A tryptophan sits on a helical face of a Clostridium RNA polymerase sigma factor (Sigma-70 family), in a site where methionine, tyrosine and leucine mingle with glutamates and an asparagine. That protein is our target, and the binder is a nanobody. Every structure and binding effect described here is computed, and none has been measured.

The target reads: MDKEIYSLIKKRSEKGMELLINEYAPLIKAIVKKHLYNFPQYHEECINDVYLKIWNNITSFDKEKNILKNWIAAIAKYRAIDYKRKYLKTLEHINVKLEM

The starting nanobody reads: QVQLVESGGGLVQAGDSLRLSCAASGRAGLVVYSGWFRQALGKEREFVAVISRFSGSTYYTDSVKGRFTISRDNAKNTVYLQMNSLKPEDTAVYYCARASKFVSGGIGDPGFYDYWGQGTQVTVSS

A model of the two together, with the target as the first chain:
């Protein structure tokens, strides 16, 4: 139940993260794979970063204005897009150096 | 995938301090627990200390409480074991380990850890 997940994570209980991962890992994995599909070597790192962002920012979730699923999905999307941009920028820098 | 490399072991005298480091390299993955185990000659590997990635909670075996401190530097992907007031019975090969799954109970069971370092020898002479 999302209410139990939110309450436990807000209280800094690891049980809350266990429940969140059990409920939302498929959703998070799907979003990361969709937006970061060209860089599968970074999927695990990105997913780990999503869980850390949820843990560190649970107090920014407003349960009166949003549902937890949508908030988690947004974090996963933005983290995957940021990873994609970072890696593409690195590839462009390497290619410029090699074109000498 | 993930490679764990311990450092900081050595030969010291009783009462001395050592700081062990465990650096992770290679492909990043979910890390739920990072910990230290040790194995003395002729004995089974035993739990020493663990730190939770998400809560920061630490757990210690009774024989090291108050003397050893586990900590983690997430930016460096490194876990430390500060060992103070070392005793000859602390002599062992120390292994760092990581678990990639949440588990209910069993945090001190080596069977729940997915990644292990090769170990670093700590020898404490009287």
């Amino acid at each position: 139940m999302d209410k139990e997940i939110y309450s436990l994570i807000k209280k800094r209980s690891e049980k809350g993260m266990e429940l969140l991962i059990n409920e939302y890992a498929p959703l998070i994995k799907a979003i990361v794979k969709k937006h970061l599909y060209n860089f599968p070597q970074y999927h695990e790192e990105c997913i780990n970063d999503v869980y850390l962002k949820i843990w560190n920012n649970i107090t920014s979730f407003d349960k009166e204005k949003n549902i937890l699923k949508n908030w988690i999905a947004a974090i996963a999307k933005y983290r995957a897009i940021d990873y994609k941009r970072k890696y593409l920028k690195t590839l462009e820098h390497i290619n410029v150096k090699l074109e000498m | 995938q993930v490679q764990l490399v311990e450092s900081g072991g050595g030969l010291v005298q009783a009462g001395d301090s050592l700081r062990l480091s465990c650096a992770a390299s290679g492909r990043a993955g979910l890390v739920v627990y990072s910990g230290w185990f040790r194995q003395a000659l002729g004995k089974e590997r035993e739990f020493v200390a663990v730190i939770s990635r998400f809560s920061g909670s630490t757990y210690y075996t009774d024989s090291v409480k108050g003397r050893f401190t586990i900590s983690r530097d997430n930016a460096k992907n490194t876990v430390y074991l500060q060992m103070n007031s070392l005793k000859p019975e602390d002599t062992a090969v120390y292994y760092c380990a990581r678990a990639s799954k949440f588990v209910s109970g069993g945090i001190g069971d080596p069977g729940f850890y997915d990644y292990w370092g090769q170990g670093t020898q700590v020898t404490v002479s009287s």

Numbering runs sequentially along each chain, without an antibody scheme. In the nanobody's CDR1, Arg27 hydrogen-bonds to the backbone of target Pro40, and Leu30 lies against target Asn48 and Tyr51. In CDR2, Ser52 and Ser55 hydrogen-bond to target Glu14, Arg53 rests on target Leu52, and Phe54 meets that tryptophan, target Trp55. In CDR3, Phe102 covers target Glu14, Met17, Glu18 and Ile21. This design is our first incumbent, the one a variant has to beat.

What happens if the binder's Phe54 becomes methionine, F54M? The variant scores far below the incumbent. Phenylalanine touches target Met17, Tyr51, Leu52 and Trp55, and its backbone hydrogen-bonds to Trp55. With methionine no reliable pose emerges, suggesting that a flexible chain cannot stand in for the flat ring.

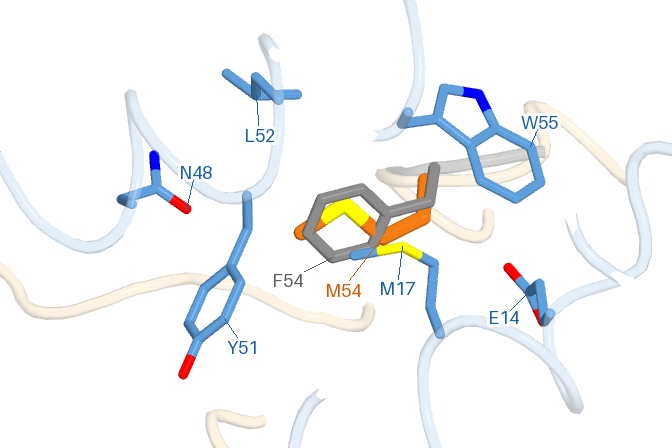
F54M is overlaid on the incumbent's pose, with the old side chain gray, the new one orange, and target residues including Met17, Tyr51, Leu52 and Trp55 blue. Each close-up shows one of several predicted models, with close polar atoms joined by dashes; the text counts only contacts that most of the models share.

What about L30H, in CDR1? This replacement is expected to hurt. Histidine puts a polar ring where leucine lies against target Asn48 and Tyr51, probably a poorer fit, though the complex is too uncertain to show new contacts.

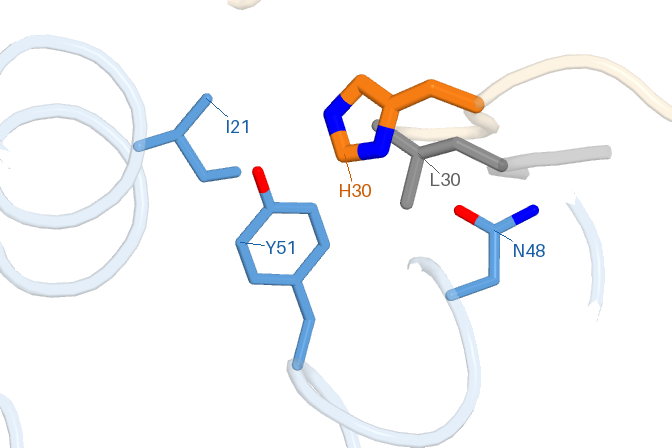
L30H is shown with target Ile21, Asn48 and Tyr51.

Can valine serve in CDR2, as F54V? The modelled interaction gets much weaker, and the binder's placement becomes uncertain. Valine is hydrophobic, but presumably too short to span the patch from target Met17 to Trp55.

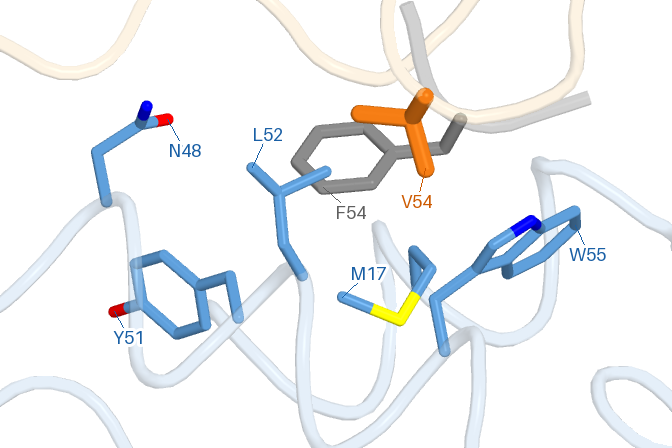
F54V is overlaid on the incumbent's pose near target Met17, Tyr51, Leu52 and Trp55.

How does S55W fare? It is predicted to be deleterious. The binder loses a hydroxyl that bonds to target Glu14 and gains a bulky indole, and either could explain the lack of a settled pose.

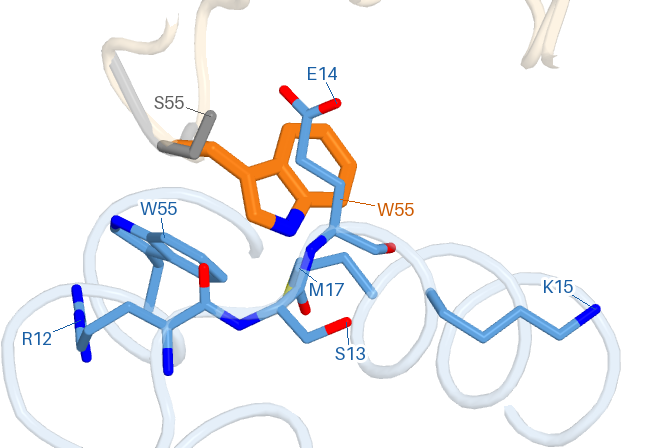
S55W is overlaid on the incumbent's pose near target Glu14, Lys15 and Trp55.

Suppose CDR1 gains a positive charge through L30R? This is predicted to diminish binding sharply. No dependable contacts emerge, but a guanidinium group seems ill suited to leucine's place against target Tyr51.

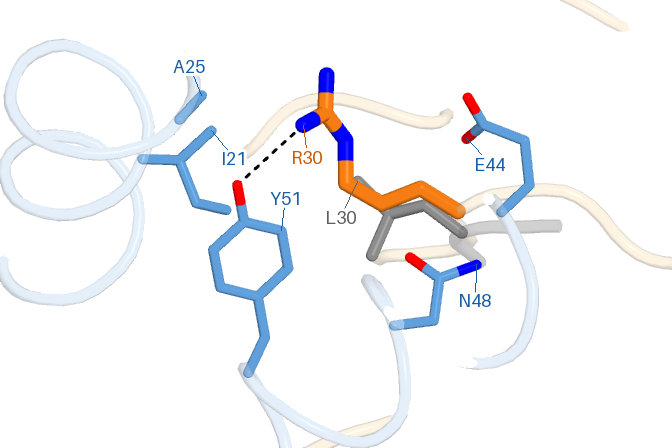
L30R is shown with target Ile21, Glu44, Asn48 and Tyr51.

And a neutral amide there, L30N? The variant scores below the incumbent, with no clear pose. Asparagine is close to leucine in size, so the likely loss is nonpolar contact with target Asn48 and Tyr51.

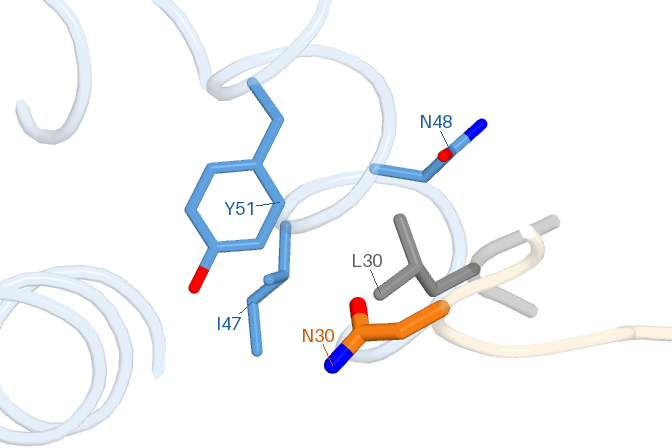
L30N is overlaid on the incumbent's pose near target Ile47, Asn48 and Tyr51.

What does G29D do next door? It is expected to hurt. The binder's glycine only grazes target Glu44 and Asn48. Aspartate may crowd the loop or repel that glutamate, although the uncertain structure cannot tell us which.

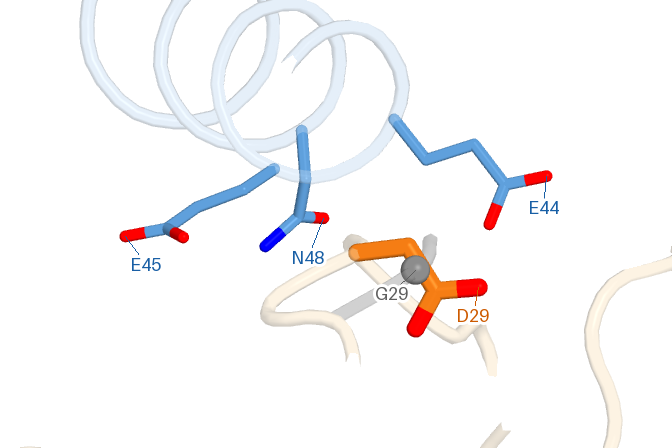
G29D is overlaid on the incumbent's pose near target Glu44, Glu45 and Asn48.

Would a small side chain suit position 30, as in L30S? The modelled interaction gets weaker. The pose is unresolved, and serine probably leaves bare the surface that leucine covers on target Asn48 and Tyr51.

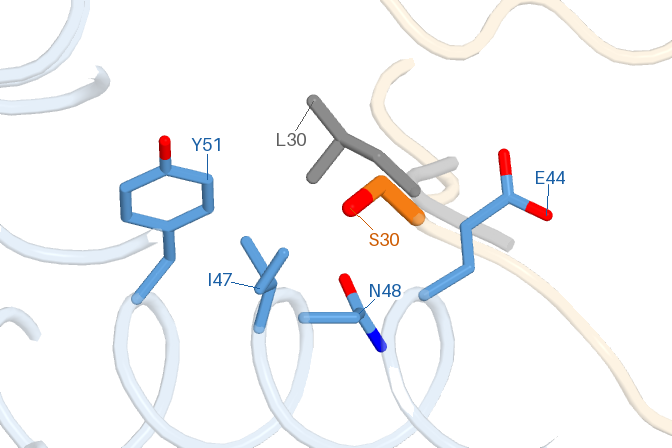
L30S is shown with target Glu44, Ile47, Asn48 and Tyr51.

What follows from S52I in CDR2? It is predicted to diminish binding. Isoleucine cannot make serine's hydrogen bond to target Glu14, a plausible reason why no convincing complex forms in the model.

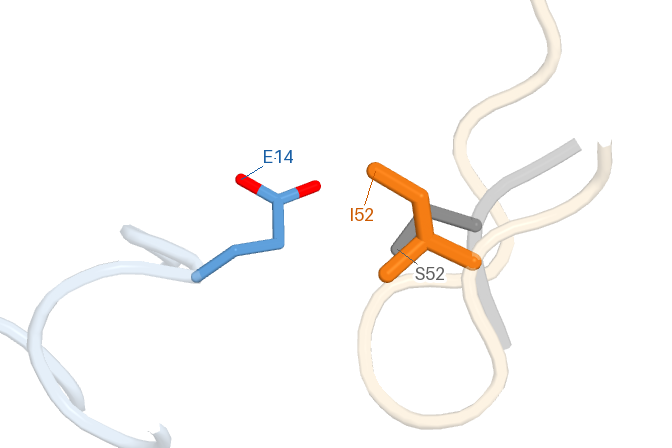
S52I is shown with target Glu14.

Could histidine take over a serine's role, in S55H? This replacement is predicted to be deleterious, and leaves the pose in doubt. Histidine can donate a hydrogen bond, but perhaps not at the distance from which serine reaches target Glu14.

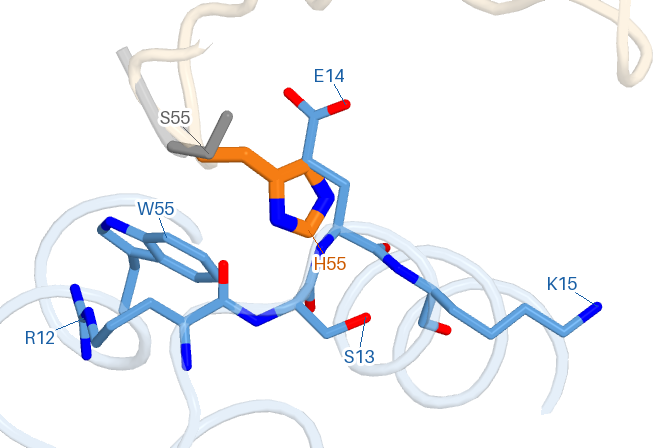
S55H is overlaid on the incumbent's pose near target Glu14, Lys15 and Trp55.

What if one aromatic replaces another, F54W? The variant scores below the incumbent, though by less than methionine or valine does. Aromatic character may count beside target Tyr51 and Trp55 while the larger ring fits poorly, but there is no trustworthy pose to check.

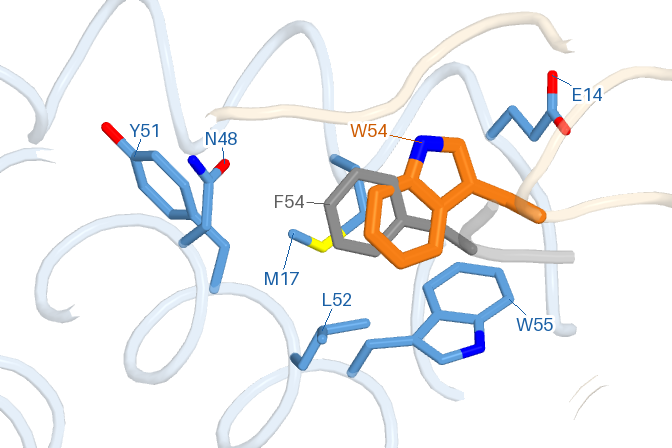
F54W is shown with target Met17, Tyr51, Leu52 and Trp55.

How does lysine behave in L30K? The modelled interaction gets much weaker, with no reliable arrangement. Both positive replacements fare worse than the uncharged ones, which suggests a cost for pressing a charge against target Asn48 and Tyr51.

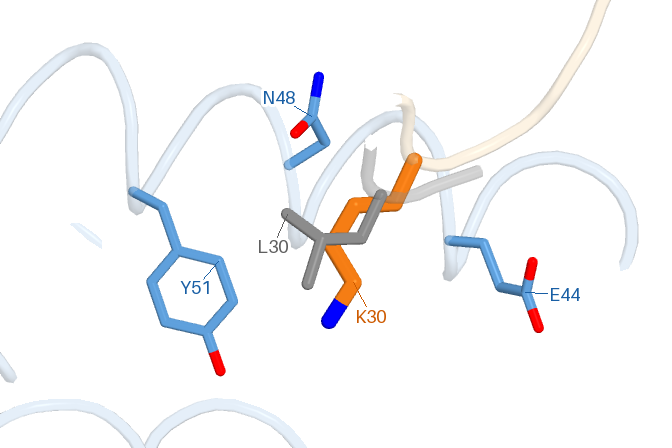
L30K is shown with target Glu44, Asn48 and Tyr51.

With the starting design still the incumbent, does V103I in CDR3 matter? It is expected to help, and it is carried forward. Neither valine nor isoleucine touches the target consistently, so the contacts do not explain the gain.

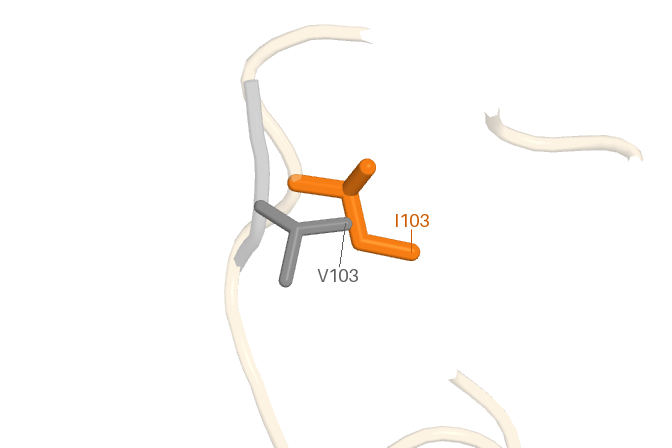
V103I is shown with the old binder overlaid on the new pose and no target residue near enough to draw.

What does an added methyl group do in S55T? The variant scores far below the new incumbent. The binder's Ser55 bonds to target Glu14 through both side chain and backbone. Threonine keeps the hydroxyl yet gives no secure pose, so its branching may disturb that geometry.

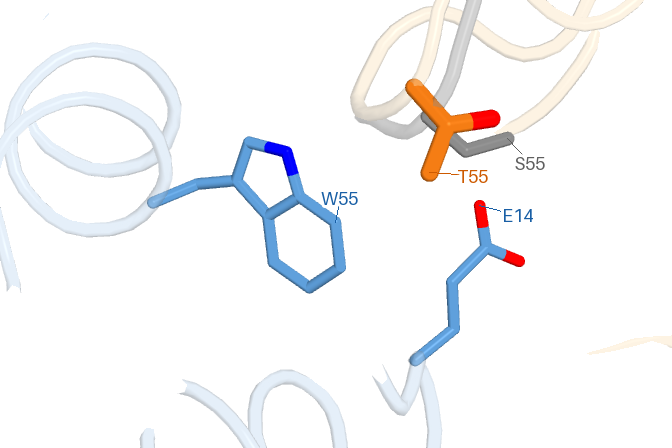
S55T is overlaid on the incumbent's pose near target Glu14 and Trp55.

What about S104R in CDR3? It is predicted to boost binding, and it joins V103I in the incumbent. Serine has no lasting target contact, whereas arginine forms a salt bridge with target Glu18. That attraction apparently outweighs the nearby positive charge of target Lys15.

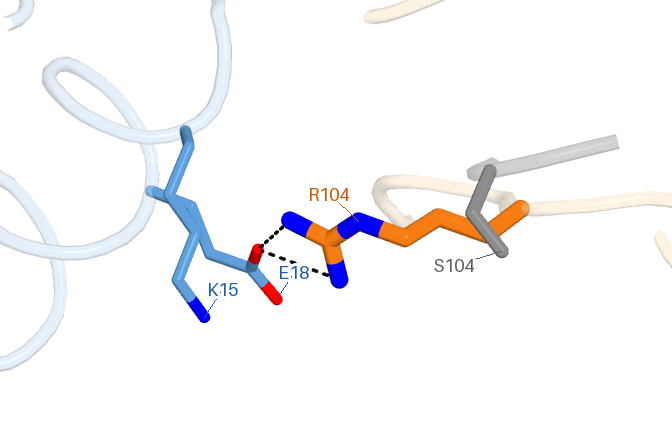
S104R is shown with target Lys15 and Glu18.

And arginine two places earlier, F102R? It is predicted to be strongly deleterious. Phenylalanine covers target Glu14, Met17, Glu18 and Ile21, while arginine holds none of them steadily. The pose shifts, binder Gly29 and Val31 lose backbone hydrogen bonds to target Asn48, and binder Ser55 loses its packing against target Glu14. The ring therefore seems to position the other loops too.

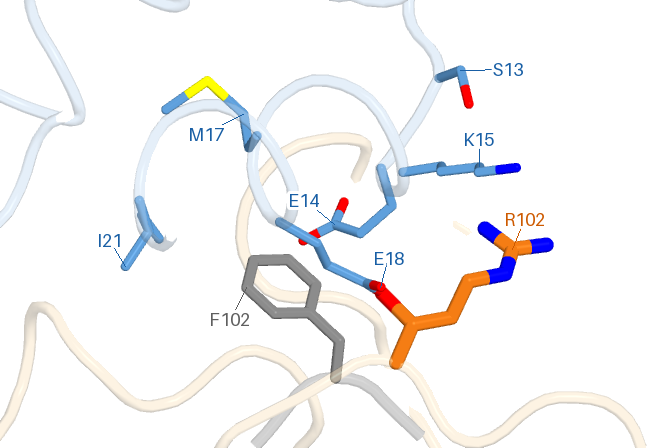
F102R is shown with target Glu14, Met17, Glu18 and Ile21.

What comes of R53Y in CDR2? It is predicted to be beneficial, and it is kept. In the incumbent, arginine only brushes target Asn48 and Leu52. Tyrosine lies against both and hydrogen-bonds to the backbone of Asn48, a combination that probably accounts for the gain.

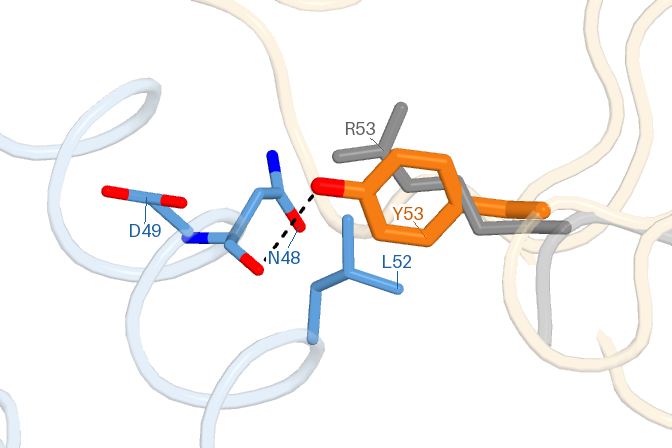
R53Y is shown with target Asn48, Asp49 and Leu52.

How does G106R in CDR3 turn out? It is predicted to be neutral, so the incumbent stays. Neither residue makes a persistent target contact, and a new backbone hydrogen bond from binder Ala28 to target Glu44 brings no evident advantage.

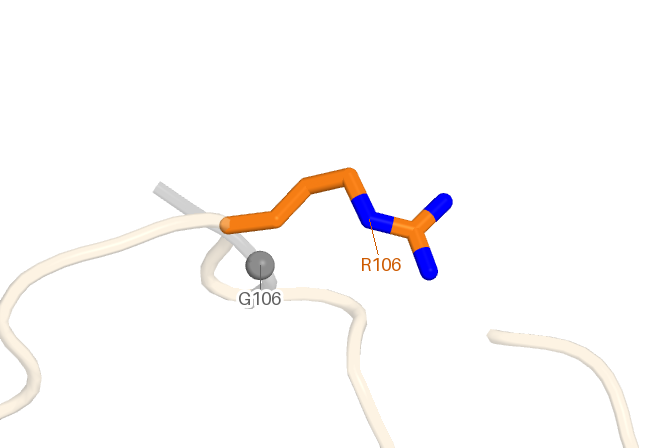
G106R is shown with no target residue near enough to draw.

The best design overall is V103I+S104R+R53Y, which scores far above the start and has a confidently predicted interface.

Its sequence reads: QVQLVESGGGLVQAGDSLRLSCAASGRAGLVVYSGWFRQALGKEREFVAVISYFSGSTYYTDSVKGRFTISRDNAKNTVYLQMNSLKPEDTAVYYCARASKFIRGGIGDPGFYDYWGQGTQVTVSS

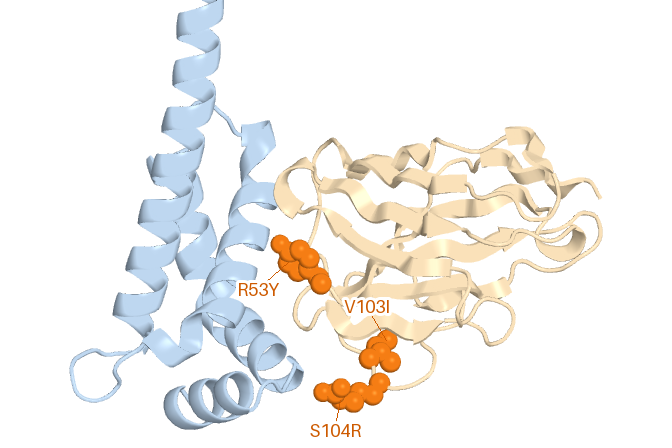
The final complex has the target in pale blue, the binder in pale orange, and side chains that differ from the start as orange spheres.

So what does this target want? The predictions favor phenylalanine at binder position 54, against target Met17, Tyr51, Leu52 and Trp55, and another at 102, across the target helix from Glu14 to Ile21. They favor nonpolar leucine at binder position 30, which ends up against target Ile21 and Tyr51, and small serines at 52 and 55 to hydrogen-bond with target Glu14. Target Asn48 is held by the backbones of binder Gly29 and Val31 and by a tyrosine at 53.

In CDR3, the predictions also favor Ile103, for reasons unseen, and Arg104, although its salt bridge to target Glu18 is not among the final model's steady contacts. They argue against polar or charged residues at binder position 30, aspartate at 29, bulkier or branched replacements for the two serines, arginine at 102, and a nonaromatic or larger side chain at 54. Here, the predicted gains come from preserving the established contacts and changing neighbours that touch the target lightly or not at all.